Scientist: The target is the S subunit of a Staphylococcus aureus restriction endonuclease, possibly just one domain of it, and the binder is a nanobody. Both are numbered sequentially, without an antibody scheme.

The target sequence is: MEDIASQVYGGGTPNTKIKEFWNGDIPWIQSSDVKVNDLILQQCNKFISKNSIELSSAKLIPANSIAIVTRVGVGKLCLVEFDYATSQDFLSLSSLKYDKLYSLSSLLYTMKKISANLQGTSIKGITKKELLDSIIKIPHNLEEQQKIGELFYKIDKYISFNKCKIEMLKSLKQGLLQKMFI

The starting nanobody is: DVQLVESGGGLVQAGGSLRLSCAASGFDFRFVVMYWGRQAPGKGREWVSGIRVDNGKAAYASSVKGRFTISRDNAKNTLYLQMNNLKPEDTALYYCVKDPYDPDDDDFYTDEYDYWGQGTQVTVSS

Modelled complex:
């Protein structure tokens, strides 16, 4: 994990009782903002001020970082294409050494394995050190990284789309059955 | 126990100056964020200024920037607020706050208690 990024950021939640901290332009993401189906973050519900960065554990994290949930929904991650901050439930991998889509796909695979190992335990998170010590295989060639990253991103998006389509069709079928067979 | 005791308030004419003090005890003063807040009659609490105690980095509400200066003396475990060019709208109960956050600790949650002093009254006459 450490080999994939040259900078790592934690997060924090500015004092919620100070309204001035929550009236700014810096997107602040929390675990609920990260969707399983959308691996590139689209929207953020809360924004914080520059003063909050200076006077809290919140950190300004540069664009093109991967935010990873380490508590409360472990296994969720997203690529963030703008400058942002996070809650304390995140670890952000910044200044990625490899292709960002490849890094996203590789981390998604690694996080699925970690998340599976936590199921059936009382453990609700992973420490920063445990996450950073995880082993990630990196190909030598940048063009190969880009092609692999793009392929898996497209496959994951297609799988997610088809799962959503199946659920919508099941709901439609159930509704029609209820109307036809009173 | 965490204790915060404010002093230095009083009556002052508009344009005057006061220096508030907050004596802190019961915790390691060097590794916290400290705030000054105020509450005017009939109004909610307002954040005024904050400081990282270990390095002196400070921030100010826009209403006081350029007139107030926050500082600390780590040897005395004391927080200060120098208030210059005071205005009638600065009239309030001023209190210091220990933030429950270590600003360098990623593992803290925001729902722990802030520790508050009882406050010192500042009254600015026109």
């Amino acid at each position: 994990m450490e080999d994939i990024a040259s900078q790592v950021y934690g997060g924090g939640t500015p004092n919620t009782k100070i309204k001035e901290f929550w009236n700014g332009d810096i997107p602040w993401i929390q675990s609920s903002d990260v969707k399983v189906n959308d691996l590139i973050l689209q929207q953020c519900n809360k924004f914080i001020s520059k003063n909050s960065i200076e006077l809290s554990s919140a950190k300004l994290i540069p664009a093109n970082s991967i935010a990873i949930v380490t508590r409360v929904g472990v296994g969720k991650l997203c690529l963030v294409e703008f400058d942002y901050a996070t809650s304390q439930d995140f670890l952000s991998l910044s200044s990625l050494k490899y292709d960002k889509l490849y890094s996203l796909s590789s981390l998604l695979y690694t996080m699925k394995k970690i998340s599976a190992n936590l199921q059936g335990t009382s453990i609700k998170g992973i420490t920063k050190k445990e996450l950073l010590d995880s082993i990630i295989k990196i190909p030598h060639n940048l063009e190969e990284q880009q092609k692999i990253g793009e392929l898996f991103y497209k496959i994951d998006k297609y799988i997610s789309f088809n799962k959503c389509k199946i659920e919508m069709l099941k709901s439609l079928k159930q509704g029609l059955l209820q109307k036809m067979f009173i | 126990d965490v204790q915060l005791v404010e002093s230095g308030g009083g009556l002052v004419q508009a344009g005057g100056s006061l220096r508030l003090s907050c004596a802190a005890s019961g915790f390691d003063f060097r590794f916290v964020v400290m705030y000054w807040g105020r509450q005017a009659p009939g109004k909610g609490r307002e954040w005024v200024s904050g400081i990282r105690v270990d390095n002196g980095k400070a921030a100010y509400a826009s209403s006081v920037k350029g007139r107030f200066t926050i500082s600390r003396d780590n040897a005395k475990n004391t927080l200060y607020l120098q208030m210059n060019n005071l205005k009638p709208e600065d009239t309030a109960l001023y209190y210091c706050v220990k933030d429950p956050y270590d600003p360098d600790d990623d593992d803290f949650y925001t729902d722990e208690y802030d520790y508050w002093g009882q406050g010192t009254q500042v009254t600015v006459s026109s």

Where does it sit?

Colleague: All the structures and binding changes here are computed, not measured. The nanobody's framework W47 lies against target I18, E20, F21, N51 and L55, a partly hydrophobic, largely helical patch that binder V33, Y35 and A59 also touch. CDR3 reaches polar loops carrying target N15, R71 and Q88. We compare each candidate with the template, the best design so far.

Scientist: What does the CDR3 mutation P103M do? The proline only grazes target S57.

Colleague: It is predicted to be neutral, so the template stays. Methionine also just grazes that serine, apparently finding nothing to fill. The pose shifts, and binder K57 stops packing on target E54.

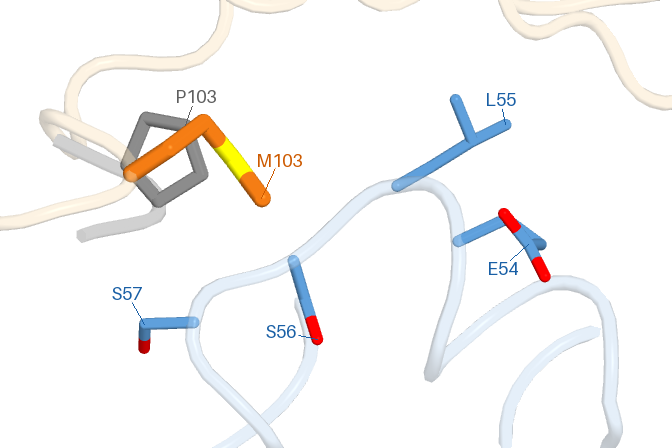
P103M near target E54, L55, S56 and S57, with the old side chain gray, the new one orange and target residues blue. Each close-up shows one of several predicted models, with close polar atoms joined by dashes; the description keeps to bonds found in a majority of the models.

Scientist: How about Y35P, D106N and F108S together? Y35 in CDR1 packs on target I18. In CDR3, D106 brushes target G11, K59 and K128, while F108 has no stable partner.

Colleague: That combination is predicted to be deleterious, with no reliable pose. Proline could disturb the strand as well as remove an aromatic contact, but the blame can't be divided.

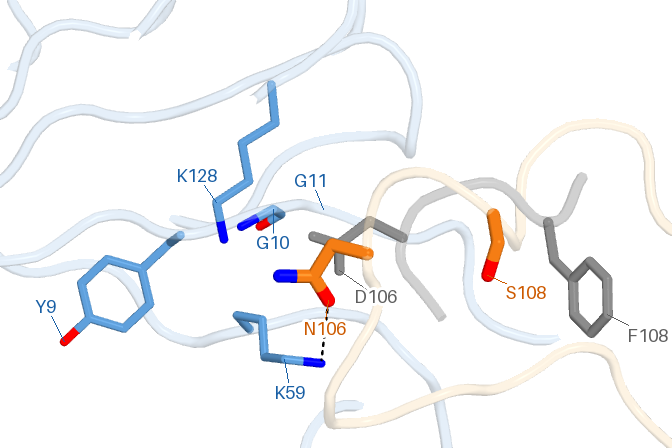
D106N and F108S with target Y9, G10, G11, K59 and K128.

Scientist: And R52L with D99Q? R52 in CDR2 skims target E54, L55 and S56, and D99 in CDR3 skims target N15.

Colleague: The prediction is deleterious, and the nanobody has no dependable placement. Each mutation removes a charge, but such faint original contacts don't explain the result.

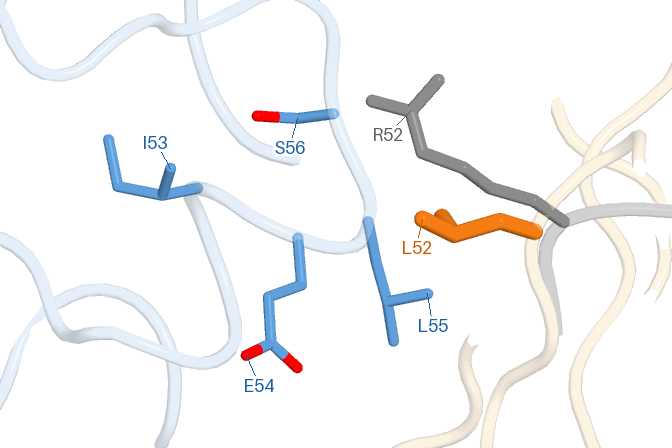
R52L laid onto the template's pose, beside target I53, E54, L55 and S56.

Scientist: A59 in CDR2 rests against target N51 and L55. What happens with A59N alone?

Colleague: It is predicted to be deleterious, leaving the pose uncertain. Alanine's methyl group probably fits closely against the helix, where a larger, polar amide would be hard to bury.

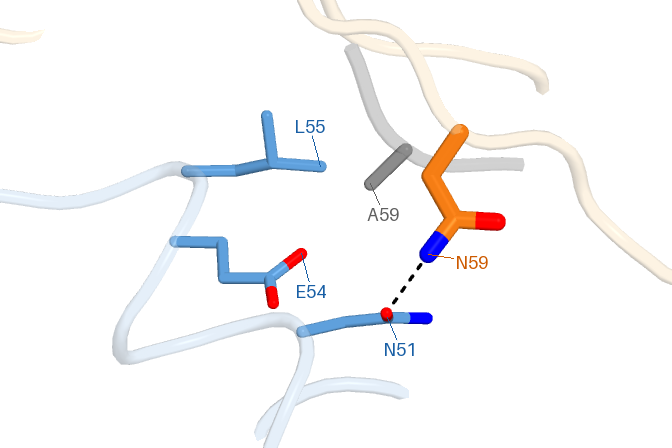
A59N with target N51, E54 and L55.

Scientist: Suppose R52L comes with K57R and D107N. R52 lightly touches target E54 through S56, K57 in CDR2 packs on target E54, and D107 in CDR3 forms a salt bridge with target R71.

Colleague: This candidate is predicted to be deleterious and yields no trustworthy pose. Asparagine cannot make that salt bridge, but R52L also appears in an earlier deleterious candidate, so the cause stays open.

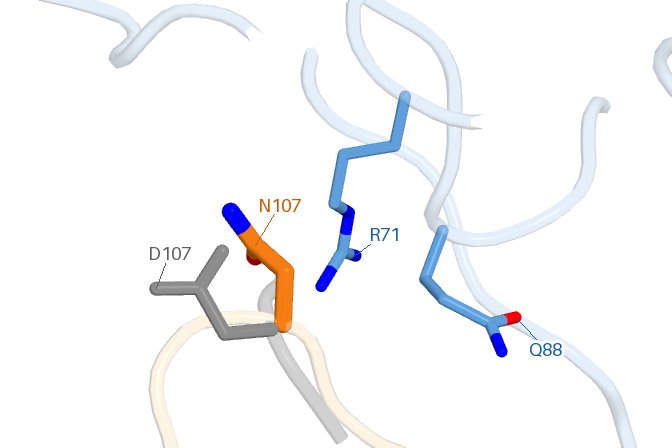
D107N with target R71 and Q88.

Scientist: What about D102E and D105E in CDR3? Both aspartates make only glancing contact with target S57.

Colleague: The pair comes out neutral in the prediction and isn't kept. Binder E102 has no lasting contact, and E105 still grazes the serine. Lengthening an acid probably matters little at the interface's edge.

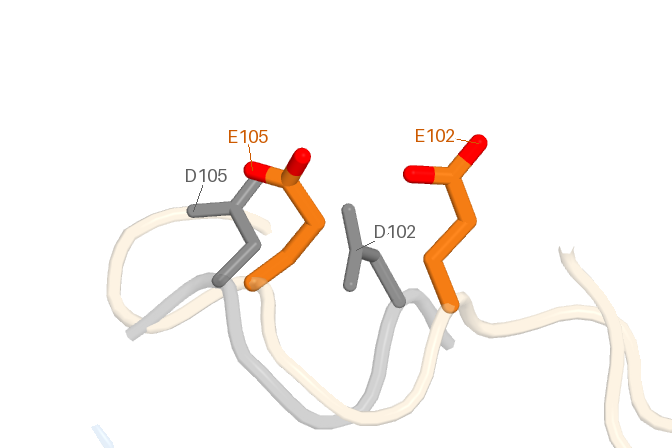
D102E and D105E, with no target residue close enough to be drawn.

Scientist: Take A59P, Y101F and Y109L. A59 sits on target N51 and L55. In CDR3, Y101 brushes target T13, P14 and N15, and Y109 packs on target Q88.

Colleague: Together they are predicted to be deleterious, and no convincing pose emerges. Proline may distort a position already sensitive to asparagine, though either tyrosine change could contribute.

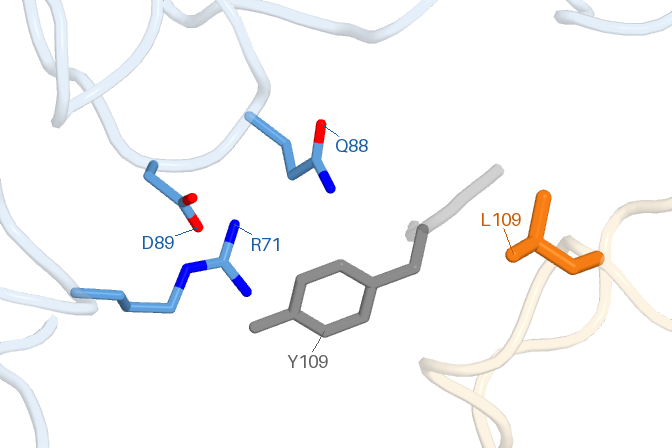
Y109L laid onto the template's pose, near target R71, Q88 and D89.

Scientist: T110 in CDR3 has no consistent target contact. What does T110P do?

Colleague: The predicted effect is neutral, so the template is unchanged. The proline packs on target T13, binder Y101 settles against target S56 and S57, and binder Y109 hydrogen-bonds to target R71. Added contacts need not mean better predicted binding, and these don't explain the flat result.

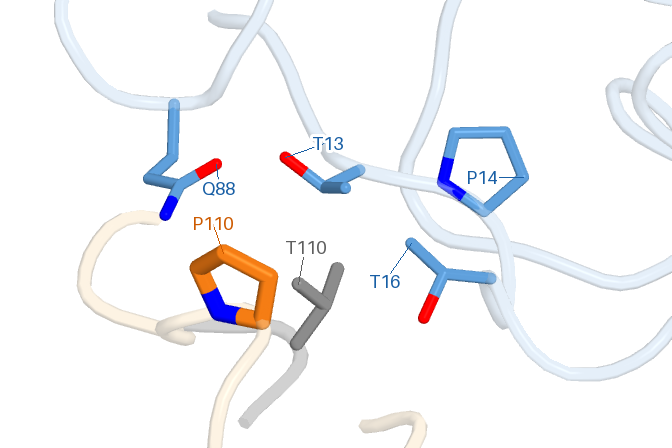
T110P with target T13, P14, T16 and Q88.

Scientist: And Y101R by itself? That tyrosine only skims target T13, P14 and N15.

Colleague: It is predicted to be beneficial and becomes the template. Arginine hydrogen-bonds to the backbone of target T13. A long, flexible hydrogen-bond donor probably suits the loop's exposed carbonyl better than a rigid ring does.

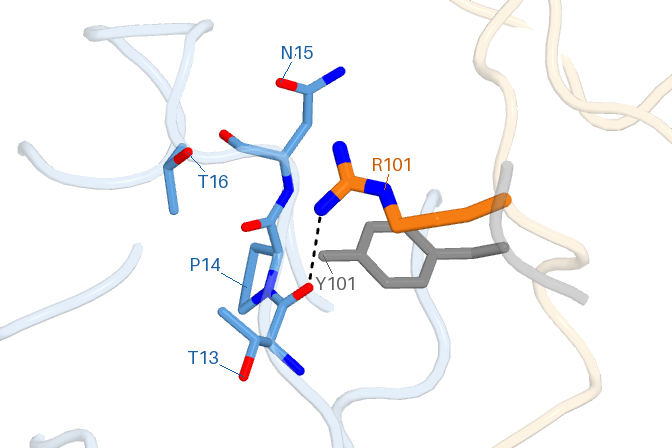
Y101R with target T13, P14, N15 and T16.

Scientist: On that template, consider A58T, F108Y and D114N. A58 in CDR2 has no stable contact, F108 now grazes target R71 and Q88, and D114 in CDR3 hydrogen-bonds to target N15.

Colleague: The set is predicted to be beneficial, and all three carry forward. Binder Y108 packs on and hydrogen-bonds to target D89, N114 keeps the bond to target N15, and T58 brushes target E54. Binder R52 gains packing on target L55, while K57 loses its packing on target E54 and D106 loses salt bridges to target K59 and K128 present in the previous template. Tyrosine's added hydroxyl may help, but no mutation is isolated.

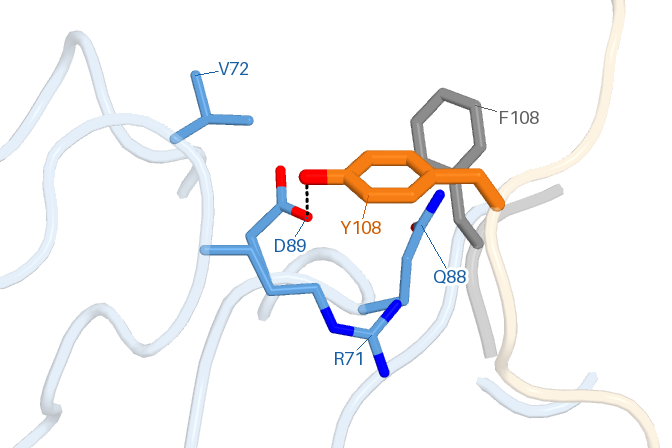
F108Y with target R71, V72, Q88 and D89.

Scientist: What about K57R with T110D? K57 has a salt bridge with target E54 in this template, and T110 still lacks a steady partner.

Colleague: Here the prediction is beneficial, and both join the template. Binder R57 packs on target E54, and D110 makes a backbone hydrogen bond with target K17. Binder Y108 now lies against target T13 and T16, while V33 leaves target L55. CDR3 may be better seated along the target loop, although either mutation could be responsible.

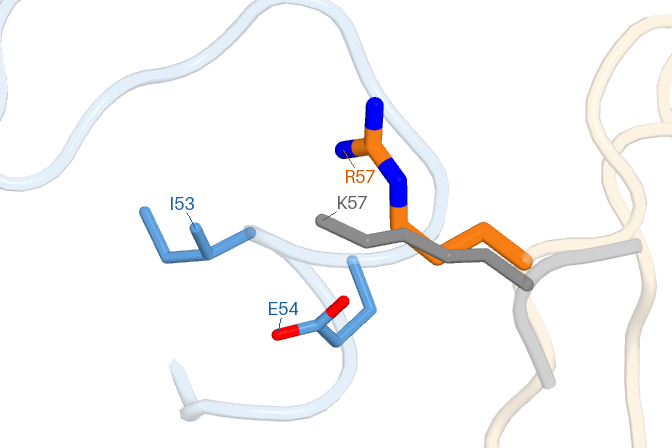
K57R with target I53 and E54.

Scientist: How do G50Y and R52H fare in CDR2? G50 just reaches target L55, and R52 packs on it.

Colleague: They are predicted to be strongly deleterious, with no credible pose. A ring probably has no room where glycine sat, and histidine may also lose arginine's packing.

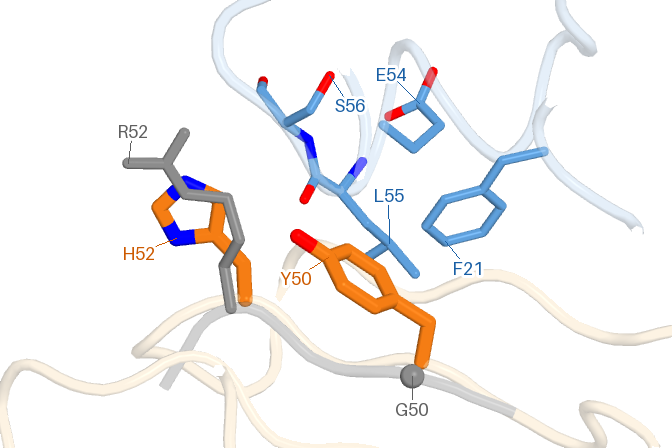
G50Y and R52H laid onto the template's pose, with target F21, E54, L55 and S56.

Scientist: And Y109G with N114H? Y109 now lightly touches target K17, and N114 hydrogen-bonds to target N15.

Colleague: That pair is deleterious in the prediction. Histidine keeps the hydrogen bond and packs on target K17, but binder Y113 loses its packing there, and G109 has no lasting contact. Glycine might loosen CDR3, or histidine might displace its neighbour.

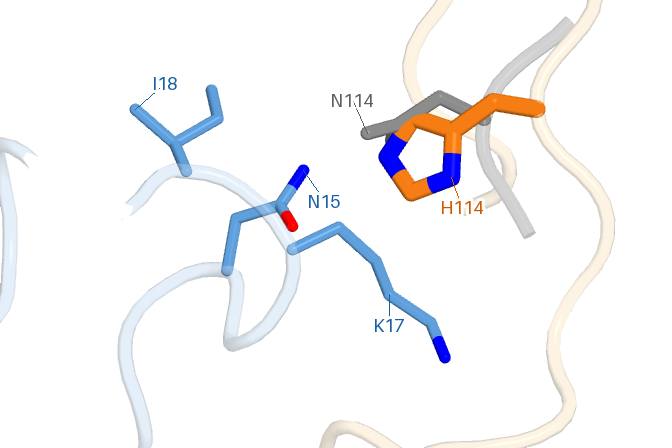
N114H with target N15, K17 and I18.

Scientist: Consider Y35N, R52N and N114Y. Y35 now packs on target I18, F21 and L55, R52 on target L55, and N114 bonds to target N15.

Colleague: A strongly deleterious effect is predicted, and the placement becomes unreliable. The short asparagines probably leave the hydrophobic patch poorly covered, while tyrosine may crowd the loop. Their effects can't be separated.

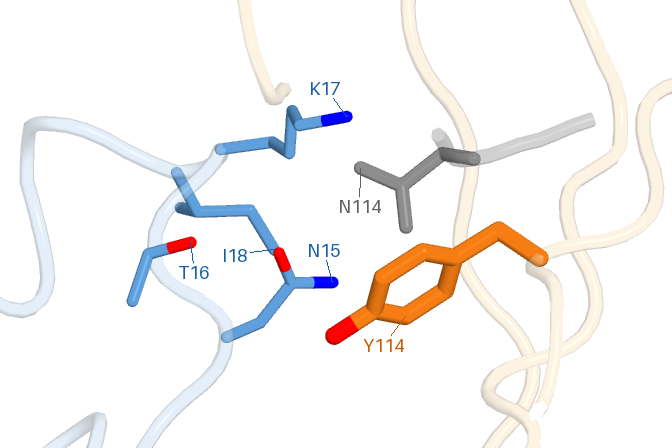
N114Y with target N15, T16, K17 and I18.

Scientist: What about D107E alone? Besides its salt bridge with target R71, D107 now hydrogen-bonds to and packs on target Q88.

Colleague: It is predicted to be neutral, and aspartate stays. Glutamate keeps the salt bridge but gives up the contacts with target Q88, suggesting that this spot tolerates either length of acid.

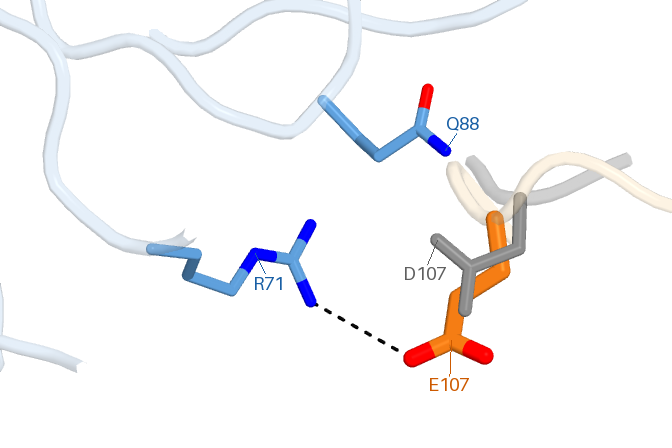
D107E with target R71 and Q88.

Scientist: And if D102L accompanies D107E? D102 has no steady contact, while D107 engages target R71 and Q88.

Colleague: The predicted result is again neutral, and neither is kept. Leucine finds no partner. This time binder E107 packs on target Q88 without the salt bridge, so that bridge may not be indispensable.

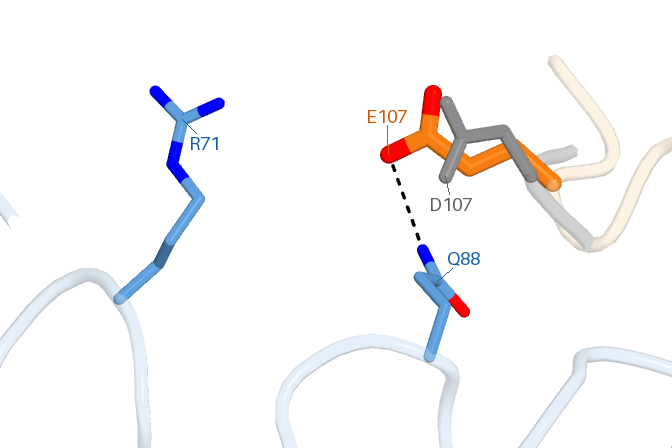
D107E, from the candidate also carrying D102L, with target R71 and Q88.

Scientist: What does G50F do alone? The glycine is in faint contact with target L55.

Colleague: It is predicted to be strongly deleterious, with no well-defined pose. As with tyrosine, the likely problem is bulk. Glycine probably leaves the space that lets the target helix approach, so even a hydrophobic ring beside a leucine can get in the way.

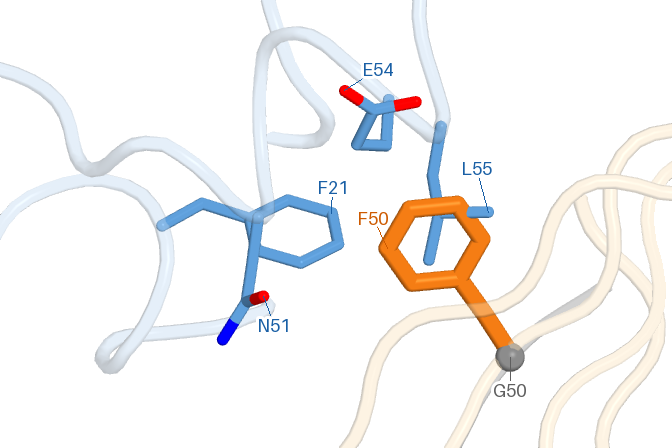
G50F laid onto the template's pose, with target F21, N51, E54 and L55.

Scientist: Which design is best overall?

Colleague: The template carrying K57R, A58T, Y101R, F108Y, T110D and D114N. It is predicted to bind far better than the start, with moderate confidence in the modelled interface.

Its sequence is: DVQLVESGGGLVQAGGSLRLSCAASGFDFRFVVMYWGRQAPGKGREWVSGIRVDNGRTAYASSVKGRFTISRDNAKNTLYLQMNNLKPEDTALYYCVKDPRDPDDDDYYDDEYNYWGQGTQVTVSS

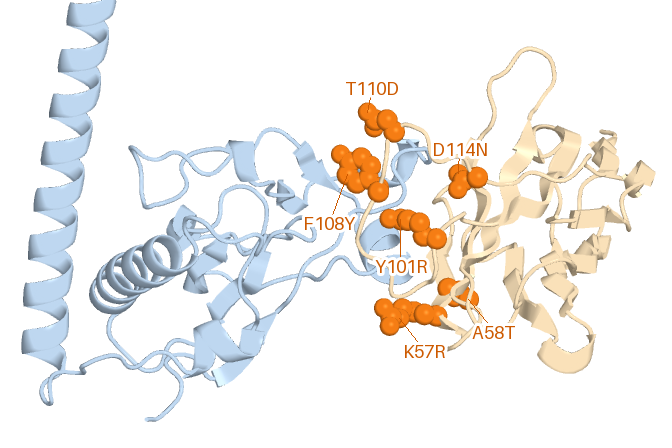
The whole final complex, with the target pale blue, the binder pale orange and side chains that differ from the start as orange spheres.

Scientist: So what does this target want from a binder?

Colleague: Around target I18, F21 and L55, the predictions favor aromatic cover from binder Y35 and W47, with small residues at 50 and 59. Long binder arginines at 52 and 57 lie on target L55 and E54, and binder Y60 adds a backbone hydrogen bond with target N51.

Along the target loops, they favor hydrogen-bonding partners. Binder R101 and D106 meet the backbone of target T13, D99 and N114 meet target N15, and D110 makes a backbone bond with target K17. Binder Y108 and Y113 pack along the same loop, and either acid at 107 suits target R71 and Q88. Of the retained mutations, only Y101R shows a predicted benefit in isolation.

The substitutions tried at binder 102, 103 and 105 make little predicted difference. The predictions argue most directly against an aromatic ring at 50 or asparagine at 59. They also discourage replacing binder Y35, R52 or Y109, though that evidence comes only from combined mutations.